Fitting a minibinder to an M67 family metallopeptidase

A patch of hydrophobic side chains scattered among charges poses a double problem for a binder, which must cover the nonpolar surface while leaving the charged groups with partners or with water. Such a patch is the site here, on an M67 family metallopeptidase from a Pseudomonadota bacterium. All structures are computed, and each outcome is a predicted change in binding rather than a measurement.

Target sequence: MISINSKQMEAIFNHGKEGYPHEVCGIILGACSGHTKKAVEIRKAGNLNTDRAHDRYEMDPKDLLAAEREAKEMGIEVVGFYHTHPDHPAAPSEFDRQRAWPMYSYLIISVREGEDVSVRSWQLNDETEKFEEEKILGESE

Starting binder, 91 residues: SRARERLERRLERQGLSPRVASLVVGLIDKALREGMSFEELWEEVYELMKRVMGIPEDPDEWARLYYLAFIAYLALRAYLKRAREERARRQ

Backbone model:
Amino acid sequence: MISINSKQMEAIFNHGKEGYPHEVCGIILGACSGHTKKAVEIRKAGNLNTDRAHDRYEMDPKDLLAAEREAKEMGIEVVGFYHTHPDHPAAPSEFDRQRAWPMYSYLIISVREGEDVSVRSWQLNDETEKFEEEKILGESE
Amino acid sequence: SRARERLERRLERQGLSPRVASLVVGLIDKALREGMSFEELWEEVYELMKRVMGIPEDPDEWARLYYLAFIAYLALRAYLKRAREERARRQ
Repeated sequence: MISINSKQMEAIFNHGKEGYPHEVCGIILGACSGHTKKAVEIRKAGNLNTDRAHDRYEMDPKDLLAAEREAKEMGIEVVGFYHTHPDHPAAPSEFDRQRAWPMYSYLIISVREGEDVSVRSWQLNDETEKFEEEKILGESE
Repeated sequence: SRARERLERRLERQGLSPRVASLVVGLIDKALREGMSFEELWEEVYELMKRVMGIPEDPDEWARLYYLAFIAYLALRAYLKRAREERARRQ
């Protein structure tokens, strides 16, 4: 499961709304203990994919490198990623599954008509190589 | 180990031959054991890919390979950390 507070979630939703109708992505920095992750920082990343025919994204590697350097300085780590699905459900595509890496949380944000947002979190199961939904824990307010 | 095999398969799905994927994961594993920075590791991966595949004509292909190497490095590091924690918990 992954813990994300309301400010962090709002930042992710706003990024998705600002980017609509394009897919946006970002990096979740935090701490991991066993199967539990806690988000500490959210970092936007550039999406290099200009193809609008698919629900695909390609994170700018310079942004991932910068986020990792910052995480190391803070004594935390990359624990997951997020990306948006403009006008599509908050569920992973086959493309998402094929490109996923074990051990990370993958937040997928549905952004319908630029305003209606919802989020689900997913982890790739090491043994089955299928996404399993992950519980998001957050603060009300 | 299963972690290395999974990473090799992920690299294969991204277009690397089984042999190249195995060599790259081996370099990543060595780098993590020796405490190498990713930048030092990338120099070795770059030279390996040059020898095996030649110089890519497309600069975007090099950027993609850089991304693949970096994310695989982070993933293996995370996986090995989890495995050590699992062993410590069971002792």

The target presents Pro61, Leu64, Leu65 and Glu68 on a helix, Glu77, Phe81 and Tyr104 on strands, and Trp101, Pro102, Met103 and Asp126 in loops. The binder lays its fourth helix across this surface, while its first helix reaches Trp101 and Asp126. Each round is compared with the current lead, initially the starting design.

Round 1 makes the substitution L76V in the fourth helix, and the result is superior by the score. Neither leucine nor valine keeps a steady contact with the target here. Elsewhere, binder Leu11, Gln14 and Ala78 gain contacts with target Trp101, Arg99 and Met103, respectively, while binder Leu74 loses target Leu64. The effect is presumably indirect, perhaps a change in how the helices settle. Val76 is carried forward.

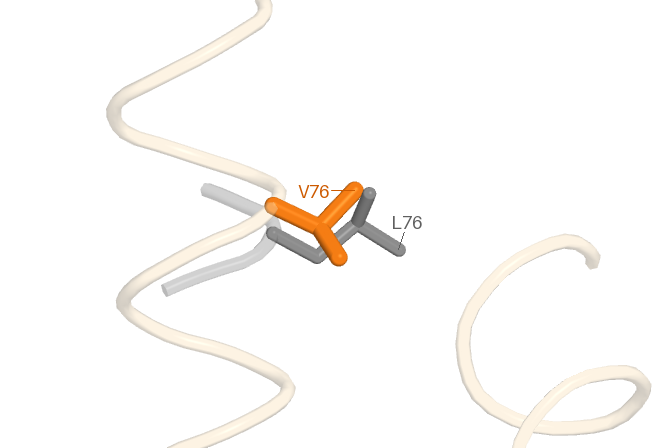
L76V is shown with the old side chain gray and the new one orange; target residues, blue in the close-ups, are too distant to appear here. The close-ups each come from a single predicted structure, whose polar contacts are dashed; a bond that most other predictions lack is treated as absent in the text.

Round 2 combines R10D/Y66F/L74I, which is far inferior by the score. No reliable binding pose emerges. In the current lead, binder Arg10 lies against target Trp101 and Pro102 and forms a salt bridge with Asp126, while binder Tyr66 and Leu74 touch target Leu65 and Glu68, respectively. Reversing a charge beside Asp126 is a plausible cause, but the three effects cannot be separated.

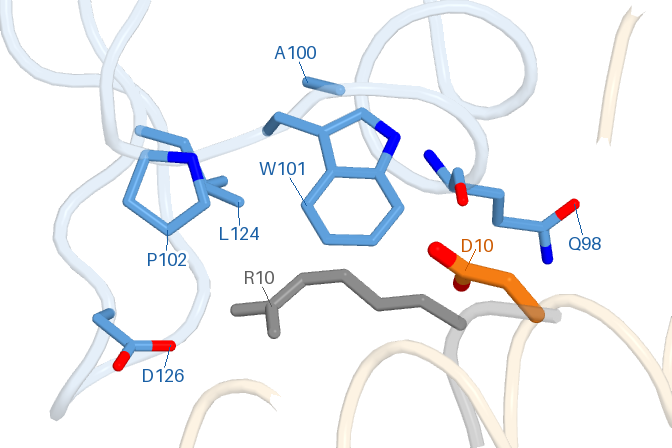
R10D is shown near target Trp101, Pro102 and Asp126.

With A75G, round 3 scores as far inferior. The model can no longer place the binder with confidence. Binder Ala75 rests against target Trp101 and Tyr104, and its backbone hydrogen-bonds to Tyr104. Glycine removes the methyl group and makes a helix more flexible, either of which could undo a close fit.

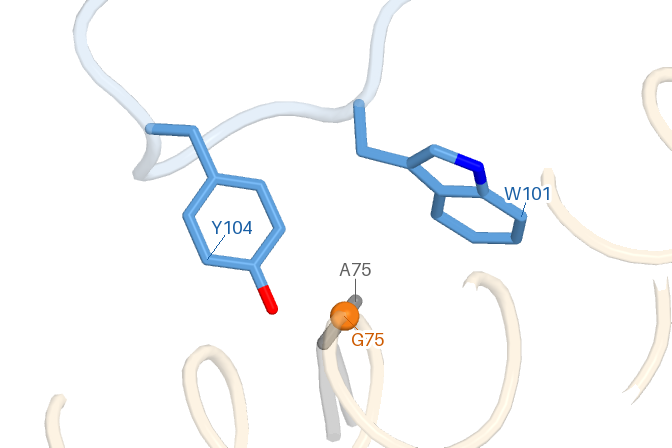
A75G is shown beside target Trp101 and Tyr104.

Round 4 introduces L7G/F70Y/R77G and is far inferior by the score, with no dependable pose. The substitutions remove binder Leu7 from target Trp101, add a hydroxyl to the ring that covers target Leu64 and Leu65, and delete the salt bridge from binder Arg77 to target Glu68. They also put glycine into two helices, so no single cause can be assigned.

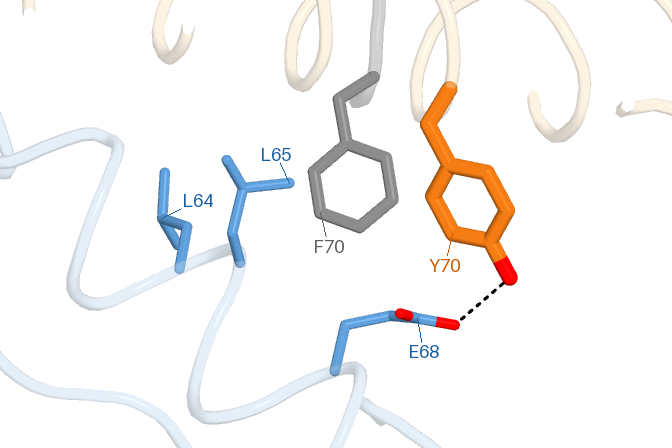
F70Y is shown against target Leu64, Leu65 and Glu68.

In round 5, the score rates I71T inferior. The pose becomes uncertain. Binder Ile71 sits among target Leu64, Phe81, Trp101 and Tyr104, and the smaller, more polar threonine probably fills that space less well in this particular arrangement of the two proteins.

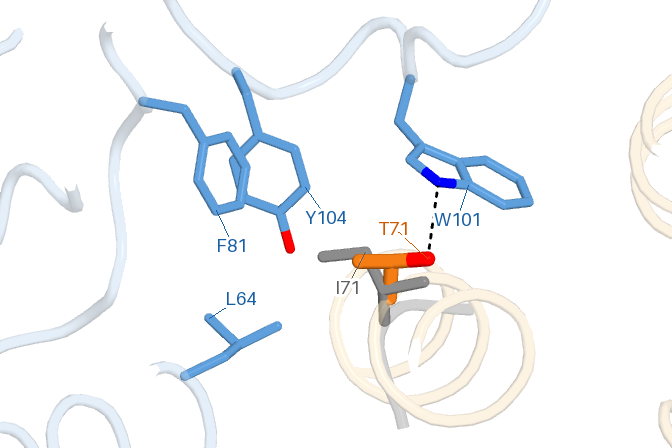
I71T is shown among target Leu64, Phe81, Trp101 and Tyr104.

Round 6 brings F38W/F70V/R82M, a combination far superior by the score. The binder shifts on the target. Its Val70 keeps the phenylalanine's contacts with target Leu64 and Leu65, trading Glu68 for Pro61. Binder Met82 touches target Pro102 and Asp126 as well as Met103, the arginine's only partner, and a flexible nonpolar chain plausibly suits this proline and methionine surface. In the third helix, binder Trp38 grazes target Glu68 and Glu77, where phenylalanine had no lasting contact. The credit belongs to the set, and all three enter the current lead.

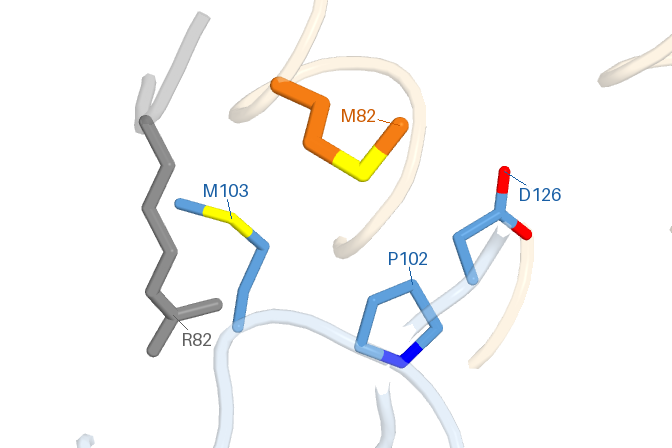
R82M is shown with target Pro102, Met103 and Asp126, the old binder laid onto the new pose.

The charge reversal R77E in round 7 proves far inferior by the score. Binder Arg77 forms salt bridges with target Glu68 and Glu77 and a hydrogen bond to the backbone of target Val78. Glutamate gives up all of these and puts a negative charge beside Glu68. A new salt bridge to target Lys72 apparently does not compensate.

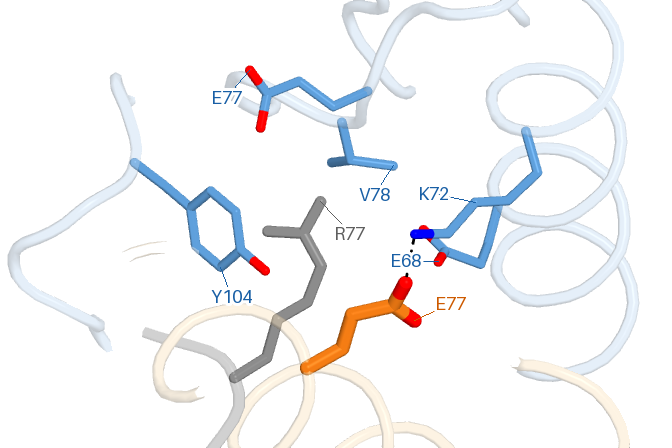
R77E is shown with target Glu68, Lys72, Glu77 and Val78.

Round 8 tests A75M, and the score marks it far inferior. Methionine still touches target Trp101, but binder Leu11 loses that ring and binder Arg13 loses its salt bridge to target Glu129. The longer side chain may push the first helix out of place. Taken with the glycine result, this suggests a space sized for a methyl group.

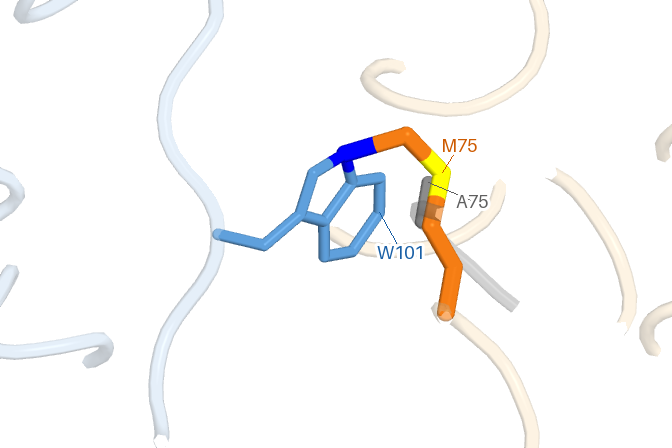
A75M is shown against target Trp101.

L7D/Y67L, in round 9, is far inferior by the score. Binder position 7 exchanges nonpolar contact with target Trp101 for a negative charge near Asp126. At binder position 67, leucine keeps target Glu58 but loses the tyrosine's contact with Pro61 and its hydrogen bond to Arg99. Either change could be costly.

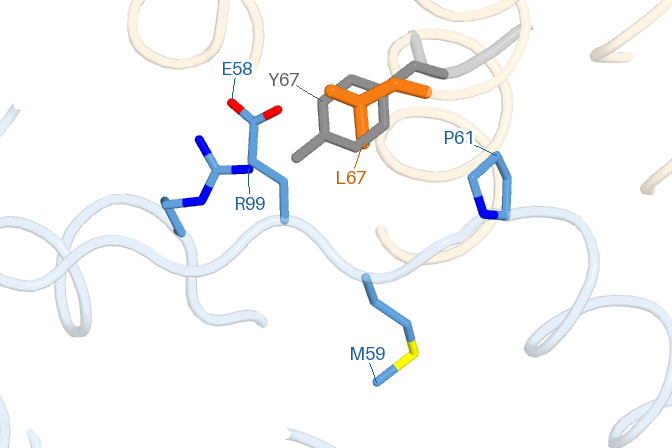
Y67L is shown near target Glu58, Met59, Pro61 and Arg99.

Round 10 pairs Q14R/I71D and comes out superior by the score. Binder Gln14 already touches target Arg99 and hydrogen-bonds to the backbone of Gln98. Arginine keeps both contacts, adds a bond to the Arg99 backbone and lies against Trp101. Since the pose shifted, binder Ile71 only brushes target Arg99 and Trp101, whereas aspartate accepts a hydrogen bond from Trp101. That changed setting may explain why a polar residue is acceptable now, although threonine was not earlier. Neither substitution is isolated, and both are retained.

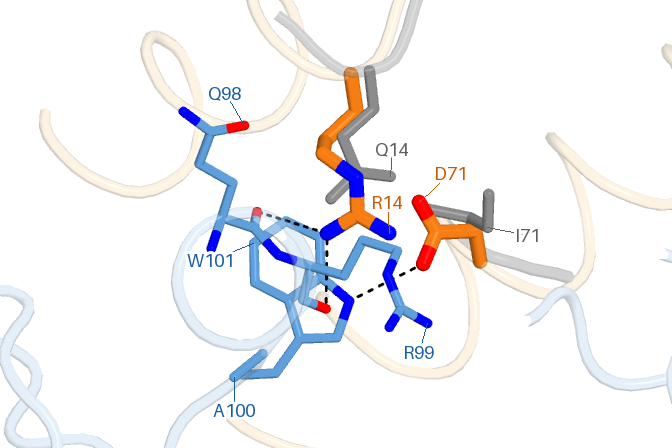
Q14R/I71D is shown with target Gln98, Arg99, Ala100 and Trp101.

Round 11 makes Y73E, which the score finds inferior. Binder Tyr73 both lies against target Glu68 and hydrogen-bonds to it, while glutamate offers only a like charge. Binder Arg77 also loses its links to target Glu77 and Val78, so the disturbance seems to spread along the helix.

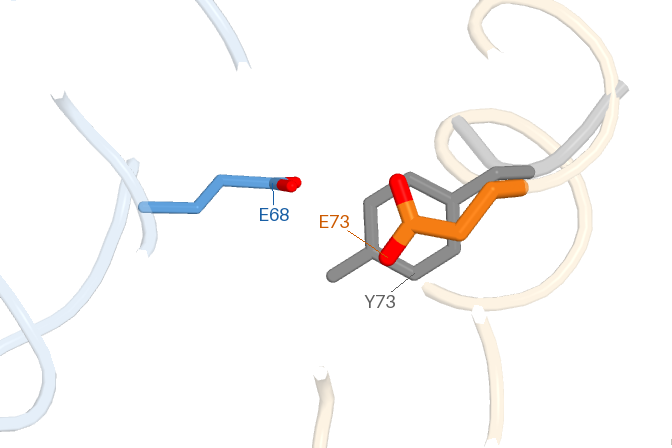
Y73E is shown beside target Glu68.

For A78L/K81E in round 12, the outcome is far inferior by the score. No convincing pose is found. Binder Ala78 nestles against target Pro102, Met103 and Tyr104, where leucine may not fit. Binder Lys81 touches target Met103 and pairs with target Glu77, which a glutamate would be expected to repel.

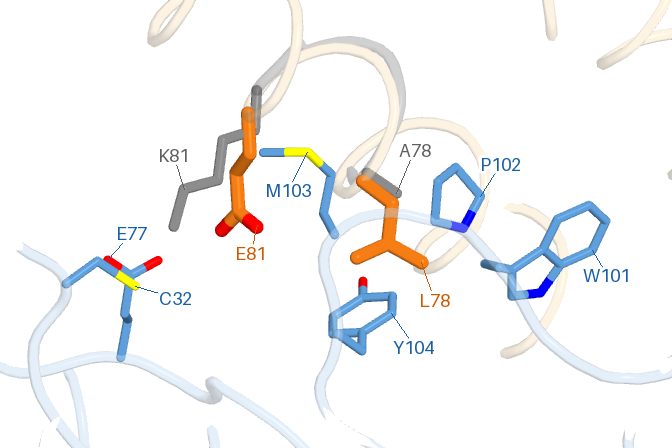
A78L/K81E is laid onto the earlier design's pose, near target Glu77, Pro102, Met103 and Tyr104.

Round 13 lengthens a side chain with D71E and is about level by the score. The glutamate only skims target Trp101 and lacks the aspartate's hydrogen bond, so that bond appears to contribute little by itself. The current lead keeps Asp71.

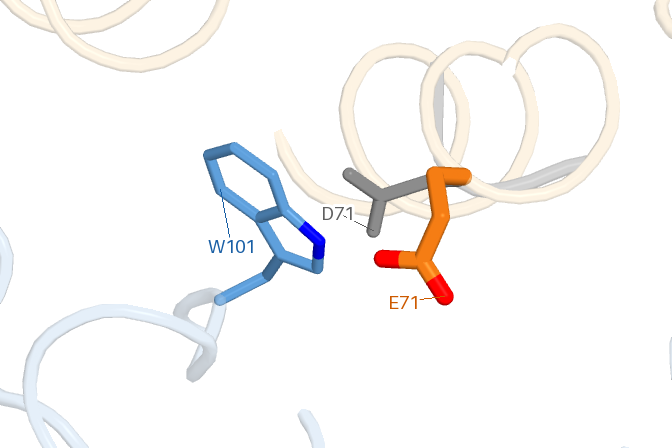
D71E is shown next to target Trp101.

Round 14 applies D71R/Y73H/K81R and rates as far inferior by the score. Binder Arg71 loses the hydrogen bond to target Trp101 and brings a positive charge near target Arg99. Binder His73 still bonds to target Glu68 but no longer lies against it. Binder Arg81 touches target Cys32 and Met103, yet gives up the salt bridge to target Glu77 and approaches Lys37. The two new encounters between positive charges are likely, though unproven, causes.

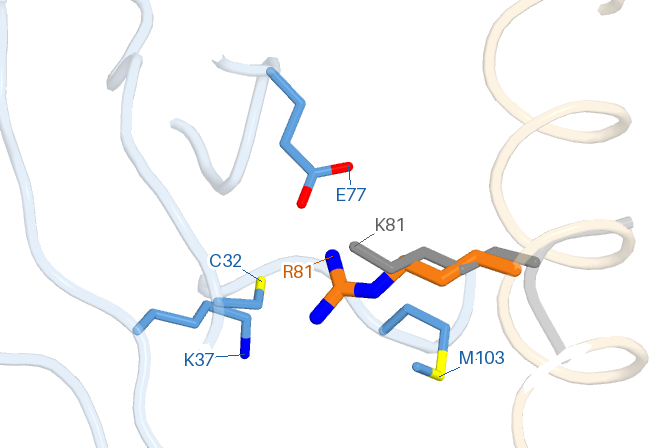
K81R is shown with target Cys32, Lys37, Glu77 and Met103.

The score places L7M/R14Q/A75N, in round 15, as far inferior. The binder has no well-defined pose. All three original residues touch target Trp101, and Arg14 also bonds to the backbone just before it. Asparagine in the tight space at binder position 75 would agree with the earlier results there, but the other substitutions may share the blame.

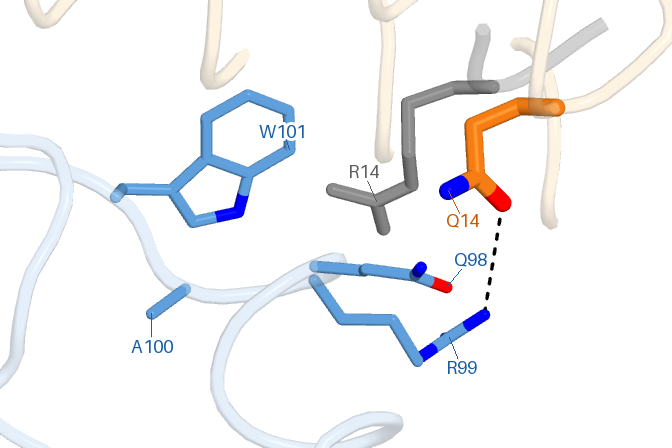
R14Q is shown near target Gln98, Arg99, Ala100 and Trp101.

Round 16 joins R9K/A78V and is far inferior by the score. Binder Arg9 has only a glancing contact with target Glu129, which lysine loses. Valine at binder position 78 touches the same target residues as alanine, Pro102, Met103 and Tyr104, while binder Tyr66 and Val70 lose target Leu65 and Leu64, respectively. The extra bulk may tilt the helix, although the contacts do not settle the cause.

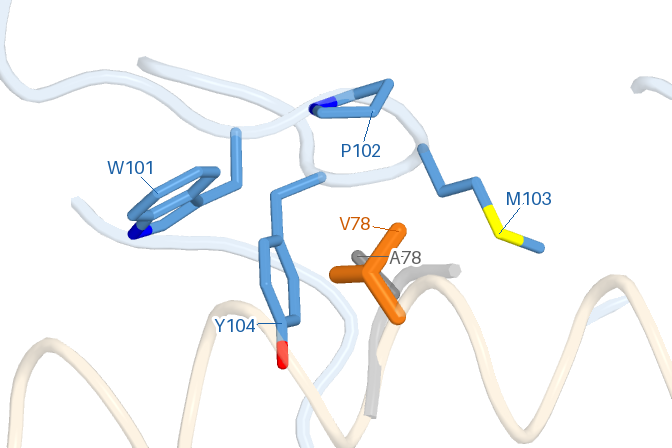
A78V is shown against target Trp101, Pro102, Met103 and Tyr104.

In round 17, A78L/E85Q gives a design far inferior by the score. Its placement on the target is unresolved. Binder Glu85 scarcely reaches target Met103, which makes crowding by leucine the likelier explanation. Every enlargement of binder Ala78 so far has fared badly, though always alongside another substitution.

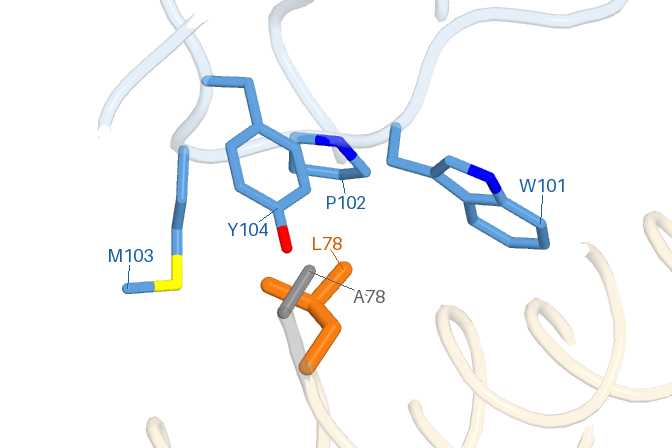
A78L is shown beside target Trp101, Pro102, Met103 and Tyr104.

Round 18 exchanges aromatic rings with W42Y, and the variant is inferior by the score. Both residues, on the binder's third helix, touch target Leu65, and binder Tyr66 even gains target Lys62. The contacts do not explain the decline, though the larger tryptophan may cover the leucine better.

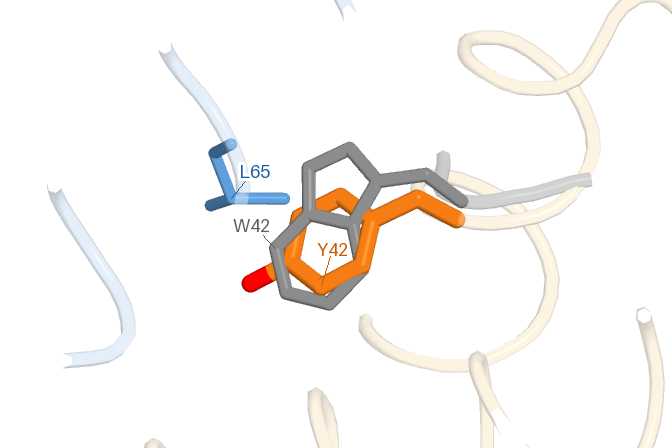
W42Y is shown against target Leu65.

Round 19 makes R77E in the current lead, now carrying Arg14 and Asp71, and is inferior by the score. Binder position 77 again loses its salt bridges to target Glu68 and Glu77 and its bond to the Val78 backbone, leaving a like charge near Glu68. Binder Trp38 gains contacts, but binder Glu39 loses its salt bridge to target Lys72. The substitution is rejected.

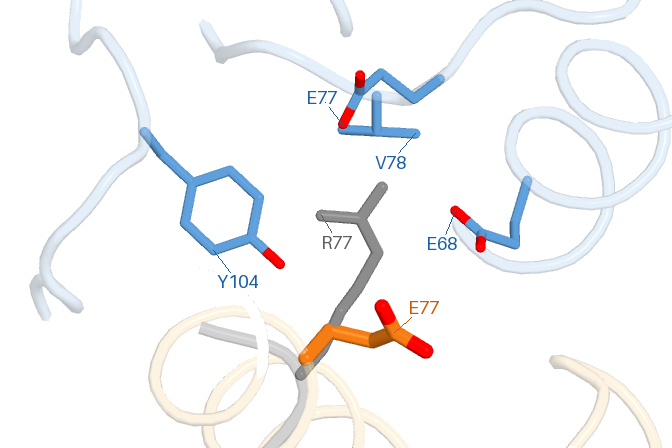
R77E is shown with target Glu68, Glu77, Val78 and Tyr104.

The best design overall is the lead from round 10, which carries Q14R/F38W/F70V/I71D/L76V/R82M. It is far superior to the starting design by the score, and its interface is predicted with confidence.

Final binder: SRARERLERRLERRGLSPRVASLVVGLIDKALREGMSWEELWEEVYELMKRVMGIPEDPDEWARLYYLAVDAYLAVRAYLKMAREERARRQ

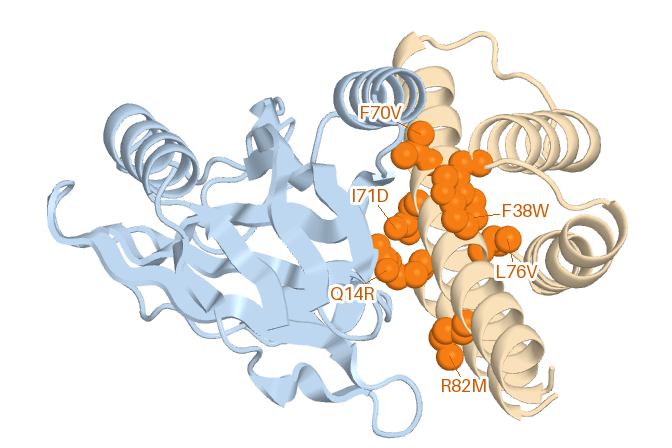
The final complex is shown with the target pale blue, the binder pale orange and the side chains that differ from the start as orange spheres.

The predictions favor a binder that surrounds target Trp101 with Leu7, Leu11, Arg10, Arg14 and Ala75, the two arginines also bonding to the nearby target backbone. Alanine is preferred at binder position 75, where both smaller and larger residues do poorly, and probably at 78, against target Pro102, Met103 and Tyr104. The rest of the nonpolar surface is covered by binder Met82 on that same loop, Leu74 against target Leu64, Phe81 and Tyr104, and Trp42, Tyr66, Tyr67 and Val70 along the target's helix.

At the edge, the predictions favor positive charges and hydrogen-bond donors facing the target's acids: binder Arg77 above all, with Tyr73 and Lys81, toward target Glu68 and Glu77, and binder Arg6 and Arg13 toward target Asp126 and Glu129. Binder position 71 accepts either acidic residue in the final pose. The changes to avoid are acids at binder positions 73 and 77 and disruption of the close fit around target Trp101, along with, on less direct evidence, extra bulk at binder position 78 and a positive charge at 71.